# Side-chain replacements in a nanobody against a DinB-like protein

The site on this bacterial DinB-like domain-containing protein posed a problem of mixed chemistry. Its largely helical surface set glutamates and basic residues among methionines, leucines and valines, so a binder had to cover nonpolar patches while accommodating the charges beside them. All structures and binding effects described here were predicted by computation, not measured.

Target sequence: MTWRPVEGMLTLGQLVRHLAQAEMMCQEVVKGHWDLKQLLAVRRDLDLIEATGPAENLMAELALLEVTHRETLELLGTLTDEDLARSMNGLAGRVTLYDVILGLCEHEAHHRGQIVAYLRMLGIEHLSPWGF

Starting nanobody: QVQLVESGGGLVQAGGSLRLSCAASGSGFIIRRMGWYRQAPGKQRELVAVISGSGITYYADSVEGRSTISSDNAKNTVYLQLSSLKPEDTAVYYCNAYVLLKGPKMTFPNYWGQGTQVTVSS

The predicted pose of the binder on its target:
Amino acid sequence: MTWRPVEGMLTLGQLVRHLAQAEMMCQEVVKGHWDLKQLLAVRRDLDLIEATGPAENLMAELALLEVTHRETLELLGTLTDEDLARSMNGLAGRVTLYDVILGLCEHEAHHRGQIVAYLRMLGIEHLSPWGF
Amino acid sequence: QVQLVESGGGLVQAGGSLRLSCAASGSGFIIRRMGWYRQAPGKQRELVAVISGSGITYYADSVEGRSTISSDNAKNTVYLQLSSLKPEDTAVYYCNAYVLLKGPKMTFPNYWGQGTQVTVSS
């Protein structure tokens, strides 16, 4: 599905890919492979449509997200309270790994609302974003 | 740059099996996902199967129960074993890799192979 509401917005497929990419980035920060401040600075300056790339097959993007999310849950399940309290530099000061994970949840909620708005614009019936 | 090369296609009788291979080459990347798509004449390209770098898999309904995707991460190679082949499985099979590029952009491009023909005769 390649529909978008207006020029300059992500398509529905790109929104789903973007969610998977955010989880992959979070995984790299959790593993200590990427510096959070550097990652956020790089991602802030990117053209999001270009960085996400074409995402013409929605079912493939949903499969990517499902596989990625299962990986994220397995990784998060290995973390101790001490791991979660580990601090690092964000763009606006020190944050903990717990704060990074909460930020991922907020990012999903933001785009879940956007997805619901897209579905309503397309006239597609959907479940509530809260599951009821 | 990442290059994907498929192999293992060919002509096979209905009820038979094939193993497709896709090897990724190049430098400066980590493979996050590899997958197989197929396109029959006059049809849209469709997903067949996906595997993550950690071995988590997903299968399209059309091949679930008759296909196995697996990987050899040391060789950057993914395999698709298809069994109980039907004439409806006739298509060009494409490998796709979703990679993480290291560098200033920190992007996730995807790459496609050139395709390998699978023909299932009755």

Residues were numbered sequentially along each chain, without an antibody numbering scheme. Each mutant was built from, and compared with, the best design so far, called the incumbent.

## Arginine 32 to methionine and leucine 100 to isoleucine

These replacements were predicted to destabilize the complex severely. In CDR1, Arg32 had formed salt bridges with target Glu28 and Glu71, hydrogen-bonded to Gln27 and rested on Met24. In CDR3, Leu100 had touched target Trp34. The mutant could not be placed reliably. Methionine cannot pair with carboxylates, a plausible cause, although isoleucine's altered branching may also have mattered.

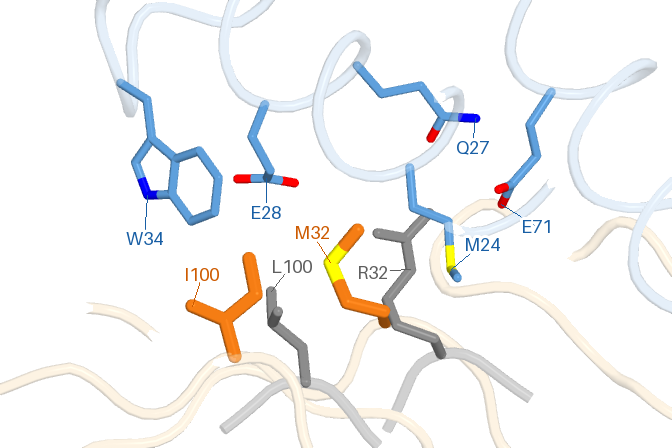
Arginine 32 to methionine and leucine 100 to isoleucine near target Met24, Gln27, Glu28, Trp34 and Glu71, with old side chains gray, new ones orange and target residues blue. Each close-up shows one of several predicted models, with close polar atoms joined by dashes; the text follows the consensus of the predictions, so the two can differ.

## Tyrosine 58 to tryptophan and threonine 107 to lysine

Predicted binding was essentially unchanged, and the incumbent stayed. In CDR2, Tyr58 had lain against target Ala63 and Glu66, whereas tryptophan kept only Ala63. In CDR3, Thr107 had grazed target Arg43, and lysine found no lasting partner. Binder Ser54 gained a backbone hydrogen bond to target Glu71 while binder Met106 left target Gln38, changes that may have offset each other.

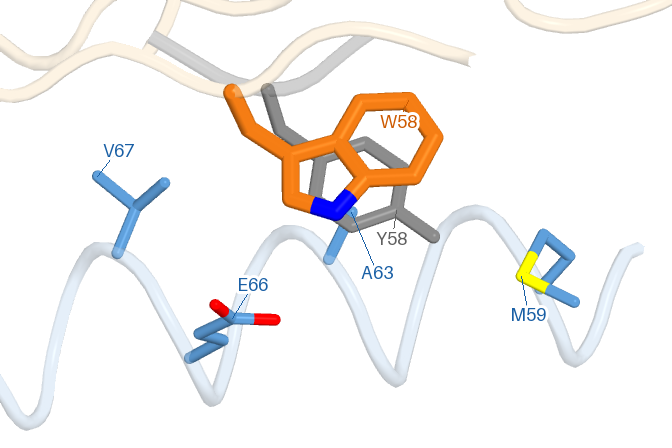
Tyrosine 58 to tryptophan beside target Ala63, Glu66 and Val67.

## Threonine 57 to asparagine and asparagine 110 to histidine

The modelled interaction got weaker. Binder residue 57, in CDR2, kept its backbone hydrogen bond to target Arg70, and residue 110, in CDR3, still only brushed target Arg17. The contacts did not explain the loss.

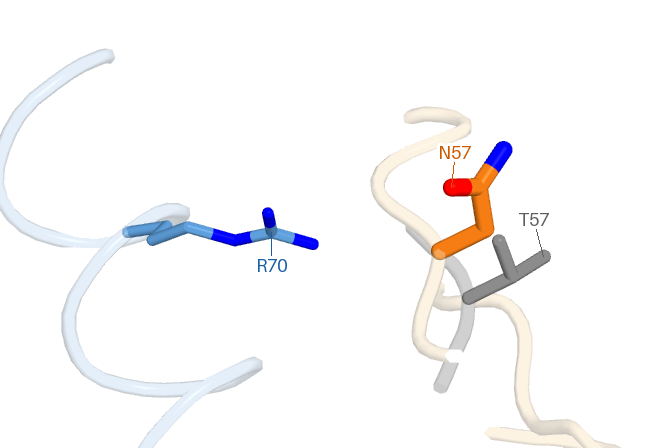
Threonine 57 to asparagine beside target Arg70.

## Serine 52 to glutamine and phenylalanine 108 to tryptophan

The calculation strongly disfavored this mutant, which had no dependable binding geometry. Ser52 in CDR2 had hydrogen-bonded to target Glu71, and Phe108 in CDR3 had covered target Met24 and Met25. Both replacements added bulk where the chains already met, so either could have caused crowding.

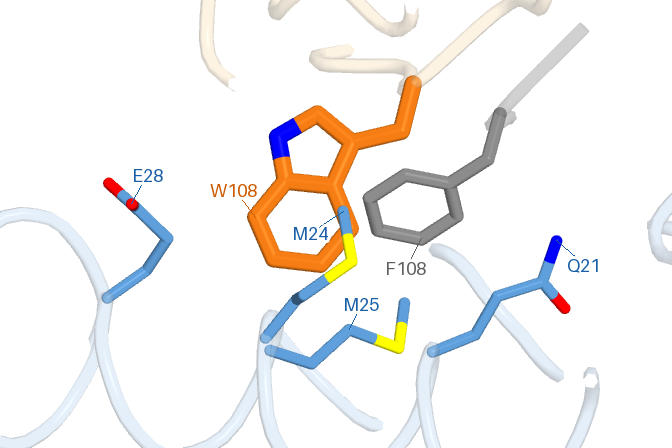
Phenylalanine 108 to tryptophan near target Gln21, Met24, Met25 and Glu28.

## Serine 52 to threonine and tyrosine 58 to arginine

The modelled interface neither improved nor deteriorated appreciably. Threonine preserved the hydroxyl and its bond to target Glu71, and added contact with Val67. Arginine retained tyrosine's contacts with target Ala63 and Glu66 and formed a salt bridge to the latter. An exposed ion pair may barely repay the cost of shedding water, which could explain the lack of gain. Neither replacement was kept.

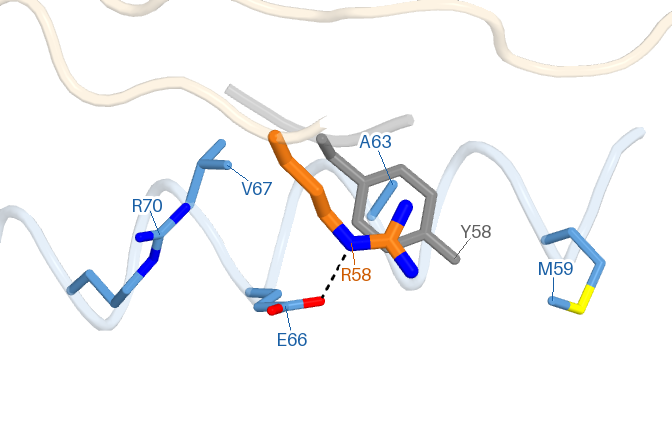
Tyrosine 58 to arginine near target Ala63, Glu66, Val67 and Arg70.

## Arginine 33 to lysine and tyrosine 58 to tryptophan

Predicted binding was stronger, and this mutant became the incumbent. In CDR1, lysine reproduced arginine's contacts with target Leu64, Val67 and Thr68, including the hydrogen bond to Thr68, and kept the salt bridge to Glu71. Trp58 again touched target Ala63 and gave up Glu66. Tryptophan had brought no gain alongside Lys107, suggesting a role for the slimmer Lys33, but neither replacement was tested alone.

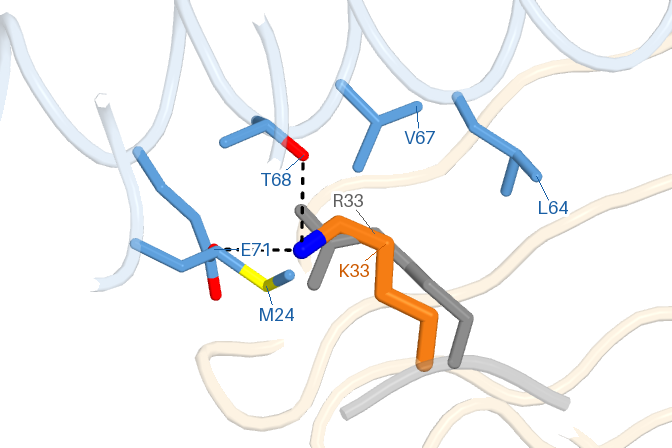
Arginine 33 to lysine among target Met24, Leu64, Val67, Thr68 and Glu71.

## Glycine 53 to serine and tyrosine 98 to lysine

The modelled interface improved, and both replacements were carried forward. Like glycine, Ser53 in CDR2 scarcely reached target Glu71. In CDR3, Tyr98 had contacted target Arg17 and Met24 and hydrogen-bonded to Gln21. Lysine kept only Met24 and brought its positive charge near Arg17, while binder Lys33 lost target Leu64. These contacts did not account for the gain, though serine might have steadied its loop.

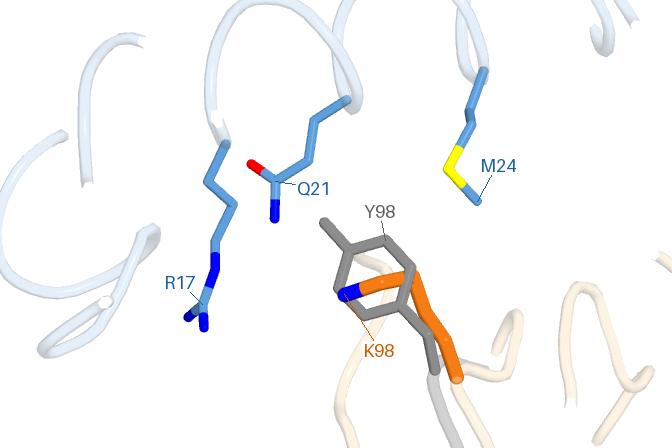
Tyrosine 98 to lysine near target Arg17, Gln21 and Met24.

## Proline 104 to phenylalanine and phenylalanine 108 to leucine

Predicted binding was far weaker, and no credible pose emerged. Pro104 in CDR3 had only skimmed target Gln38 and Val42, whereas Phe108 had spanned target Met24, Met25 and Trp34. Leucine may have been a poor substitute for a flat ring on this sulfur-rich, aromatic patch, although exchanging the proline could also have reshaped the loop.

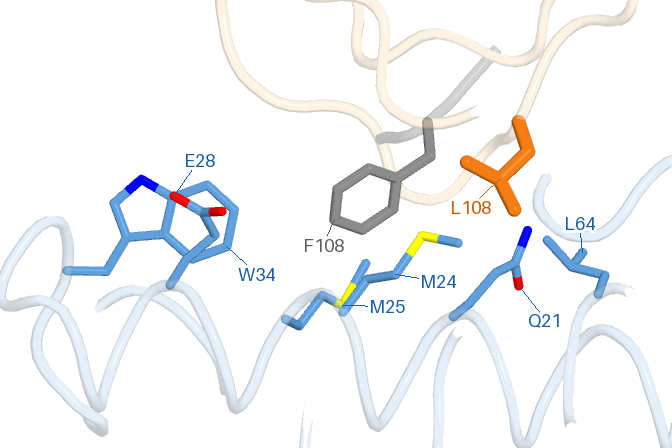
Phenylalanine 108 to leucine near target Met24, Met25, Glu28 and Trp34.

## Methionine 106 to asparagine and phenylalanine 108 to methionine

This pair was disfavored by the calculation. Met106 in CDR3 had reached target Trp34, Gln38 and Leu39, but the shorter, polar asparagine touched only Trp34. Met108 held target Met24 and Met25 but lost Trp34. Elsewhere, binder Leu47 and Lys98 gained target Leu64, and Lys98 left Met24. Thinner nonpolar coverage by CDR3 probably outweighed the new contacts.

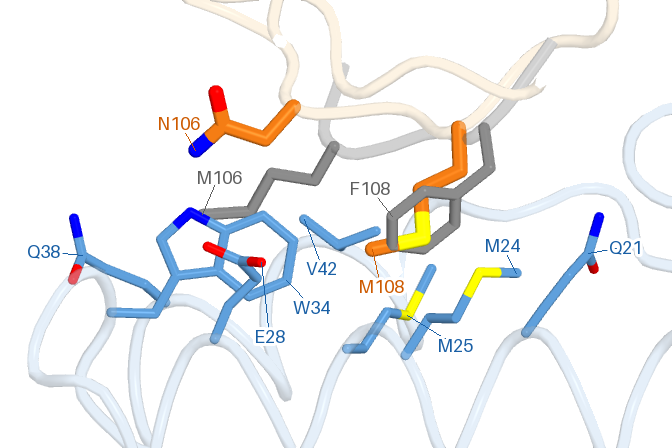
Methionine 106 to asparagine and phenylalanine 108 to methionine near target Met24, Met25, Trp34 and Gln38.

## Arginine 32 to isoleucine and phenylalanine 108 to valine

The modelled interface deteriorated sharply, leaving the nanobody's placement uncertain. Arg32 had bridged target Glu28 and Glu71 despite the nearby positive charge of Lys31, and isoleucine could offer neither salt bridge. Valine was probably too short to cover target Met24, Met25 and Trp34 as Phe108 had. Either loss might have sufficed.

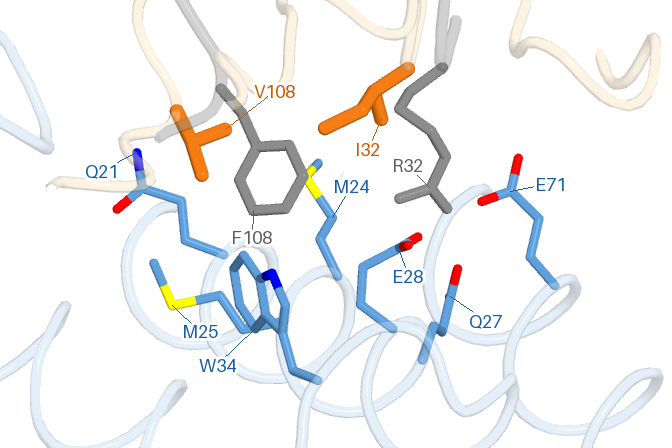
Arginine 32 to isoleucine and phenylalanine 108 to valine near target Met24, Met25, Glu28, Trp34 and Glu71.

## Serine 52 to histidine and phenylalanine 108 to leucine

The calculation heavily disfavored this combination and gave no trustworthy pose. Histidine put a ring where the small Ser52 had bonded to target Glu71, and leucine removed the ring over target Met24, Met25 and Trp34. Leu108 had now accompanied a large loss with different partners, which cast suspicion on it without clearing histidine.

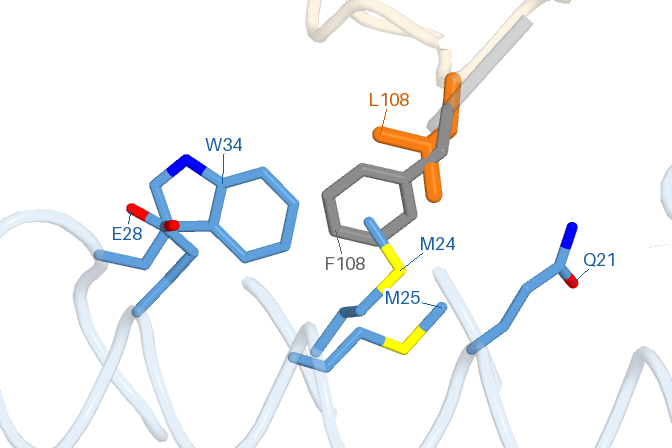
Phenylalanine 108 to leucine near target Met24, Met25 and Trp34, with the mutant laid onto the incumbent's pose.

## Isoleucine 56 to asparagine and tryptophan 58 to histidine

These CDR2 replacements were predicted to destabilize the complex. Ile56 had nestled among target Val67, Arg70, Glu71 and Glu74, while asparagine packed only against Arg70 and hydrogen-bonded to Glu74. Histidine kept target Ala63 and bonded to Glu66, but lost tryptophan's contact with Val67. Target Leu64 exchanged binder Val50 for Lys33 and Lys98. The new hydrogen bonds apparently did not make up for the lost packing around target Val67.

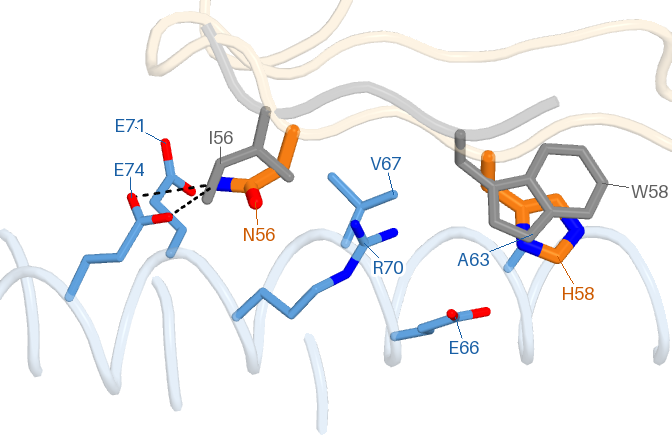
Isoleucine 56 to asparagine and tryptophan 58 to histidine near target Ala63, Glu66, Val67, Arg70 and Glu74.

## Tryptophan 58 to tyrosine and methionine 106 to phenylalanine

Predicted binding was weaker. Restoring Tyr58 kept target Ala63 but traded Val67 for Glu66. Phe106 retained methionine's contacts with target Trp34 and Leu39 and exchanged Gln38 for Val42. The rigid ring may have fitted less well than a flexible chain, or losing Val67 may have been costly.

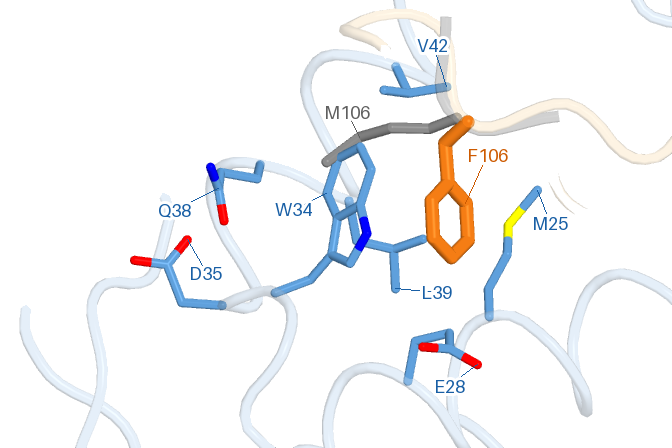
Methionine 106 to phenylalanine near target Trp34, Gln38, Leu39 and Val42.

## Serine 52 to phenylalanine and methionine 106 to valine

The modelled interaction got much weaker, with no reliable arrangement of the chains. Phenylalanine removed the hydroxyl that had bonded to target Glu71, and valine lacked the length with which methionine had reached target Trp34, Gln38 and Leu39. Every bulky residue tried at binder position 52 had accompanied a large loss, consistent with limited room, though always alongside a CDR3 replacement.

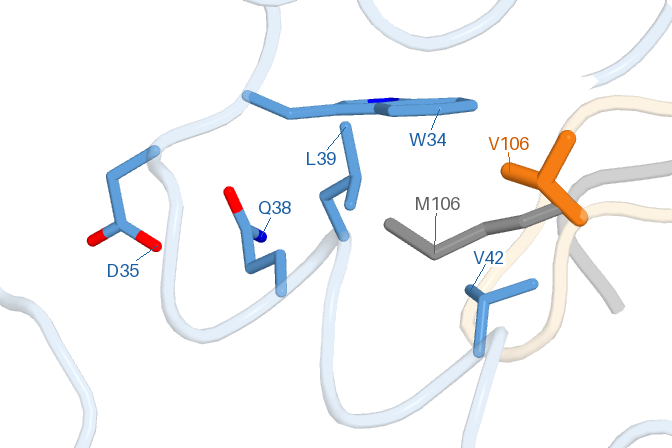
Methionine 106 to valine near target Trp34, Gln38, Leu39 and Val42.

## Lysine 33 to leucine and proline 104 to tryptophan

The calculation was about indifferent to this mutant, so the incumbent remained. Leucine gave up lysine's hydrogen bond to target Thr68 and salt bridge to Glu71, and instead packed against Met24, Leu64 and Val67. Trp104 settled on target Gln38, which proline had only grazed, while binder Lys98 lost target Met24. Nonpolar contact apparently could compensate for the charge at binder position 33, at least alongside Trp104.

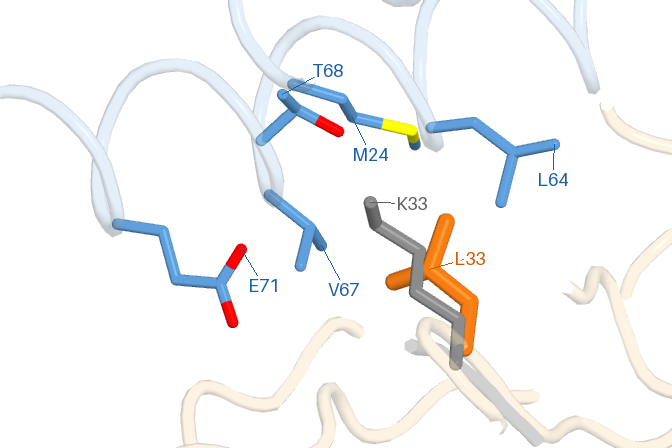
Lysine 33 to leucine among target Met24, Leu64, Val67, Thr68 and Glu71.

## Threonine 57 to tyrosine and proline 104 to glycine

These replacements were predicted to stabilize the complex, and both were kept. Tyr57 preserved threonine's backbone hydrogen bond to target Arg70. Gly104 made no persistent contact, where proline had skimmed target Gln38 and Val42. No new contact explained the gain, although glycine may have let CDR3 settle more easily.

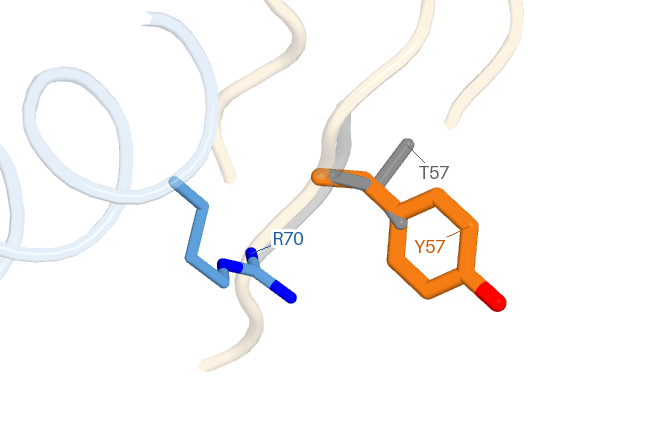
Threonine 57 to tyrosine beside target Arg70.

## The resulting design and the preferences of the site

That mutant was the best overall, with a confidently modelled interface and far stronger predicted binding than the starting nanobody. It differed from the start by Lys33, Ser53, Tyr57, Trp58, Lys98 and Gly104.

Final nanobody: QVQLVESGGGLVQAGGSLRLSCAASGSGFIIRKMGWYRQAPGKQRELVAVISSSGIYWYADSVEGRSTISSDNAKNTVYLQLSSLKPEDTAVYYCNAKVLLKGGKMTFPNYWGQGTQVTVSS

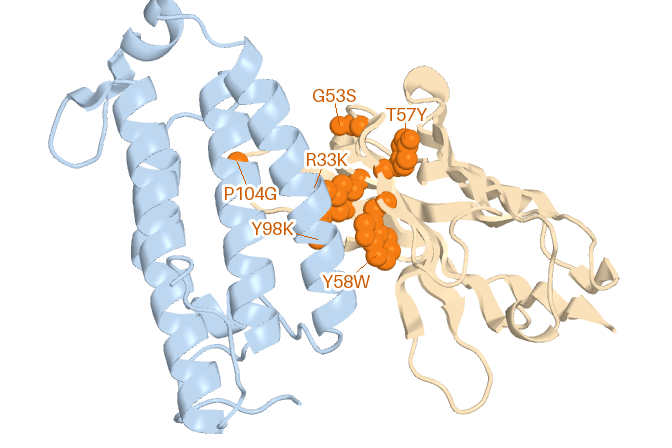
The final complex, with the target pale blue, the nanobody pale orange and side chains that differ from the start as orange spheres.

Because replacements came in pairs, preferences at single positions remained inferences. On the polar side, the predictions favored binder Arg32 between target Glu28 and Glu71, and a small hydroxyl residue at position 52, which joined Ser54 in bonding to Glu71. Lysine was the preferred residue at binder position 33, although leucine was tolerated.

On the nonpolar side, they favored binder Phe108 over target Met24, Met25 and Trp34, a long, flexible Met106 against target Trp34 and Leu39, and binder Ile56 and Trp58 around target Val67. Ser53, Tyr57, Lys98 and Gly104 belonged to favored mutants for reasons the contacts left open.

The predictions argued against nonpolar residues at binder position 32, bulk at 52, short or polar residues at 56 and 106, and departures from phenylalanine at 108. Above all, they favored preserving the nonpolar packing, since added hydrogen bonds or salt bridges near target Glu66 and Glu74 came with no gain.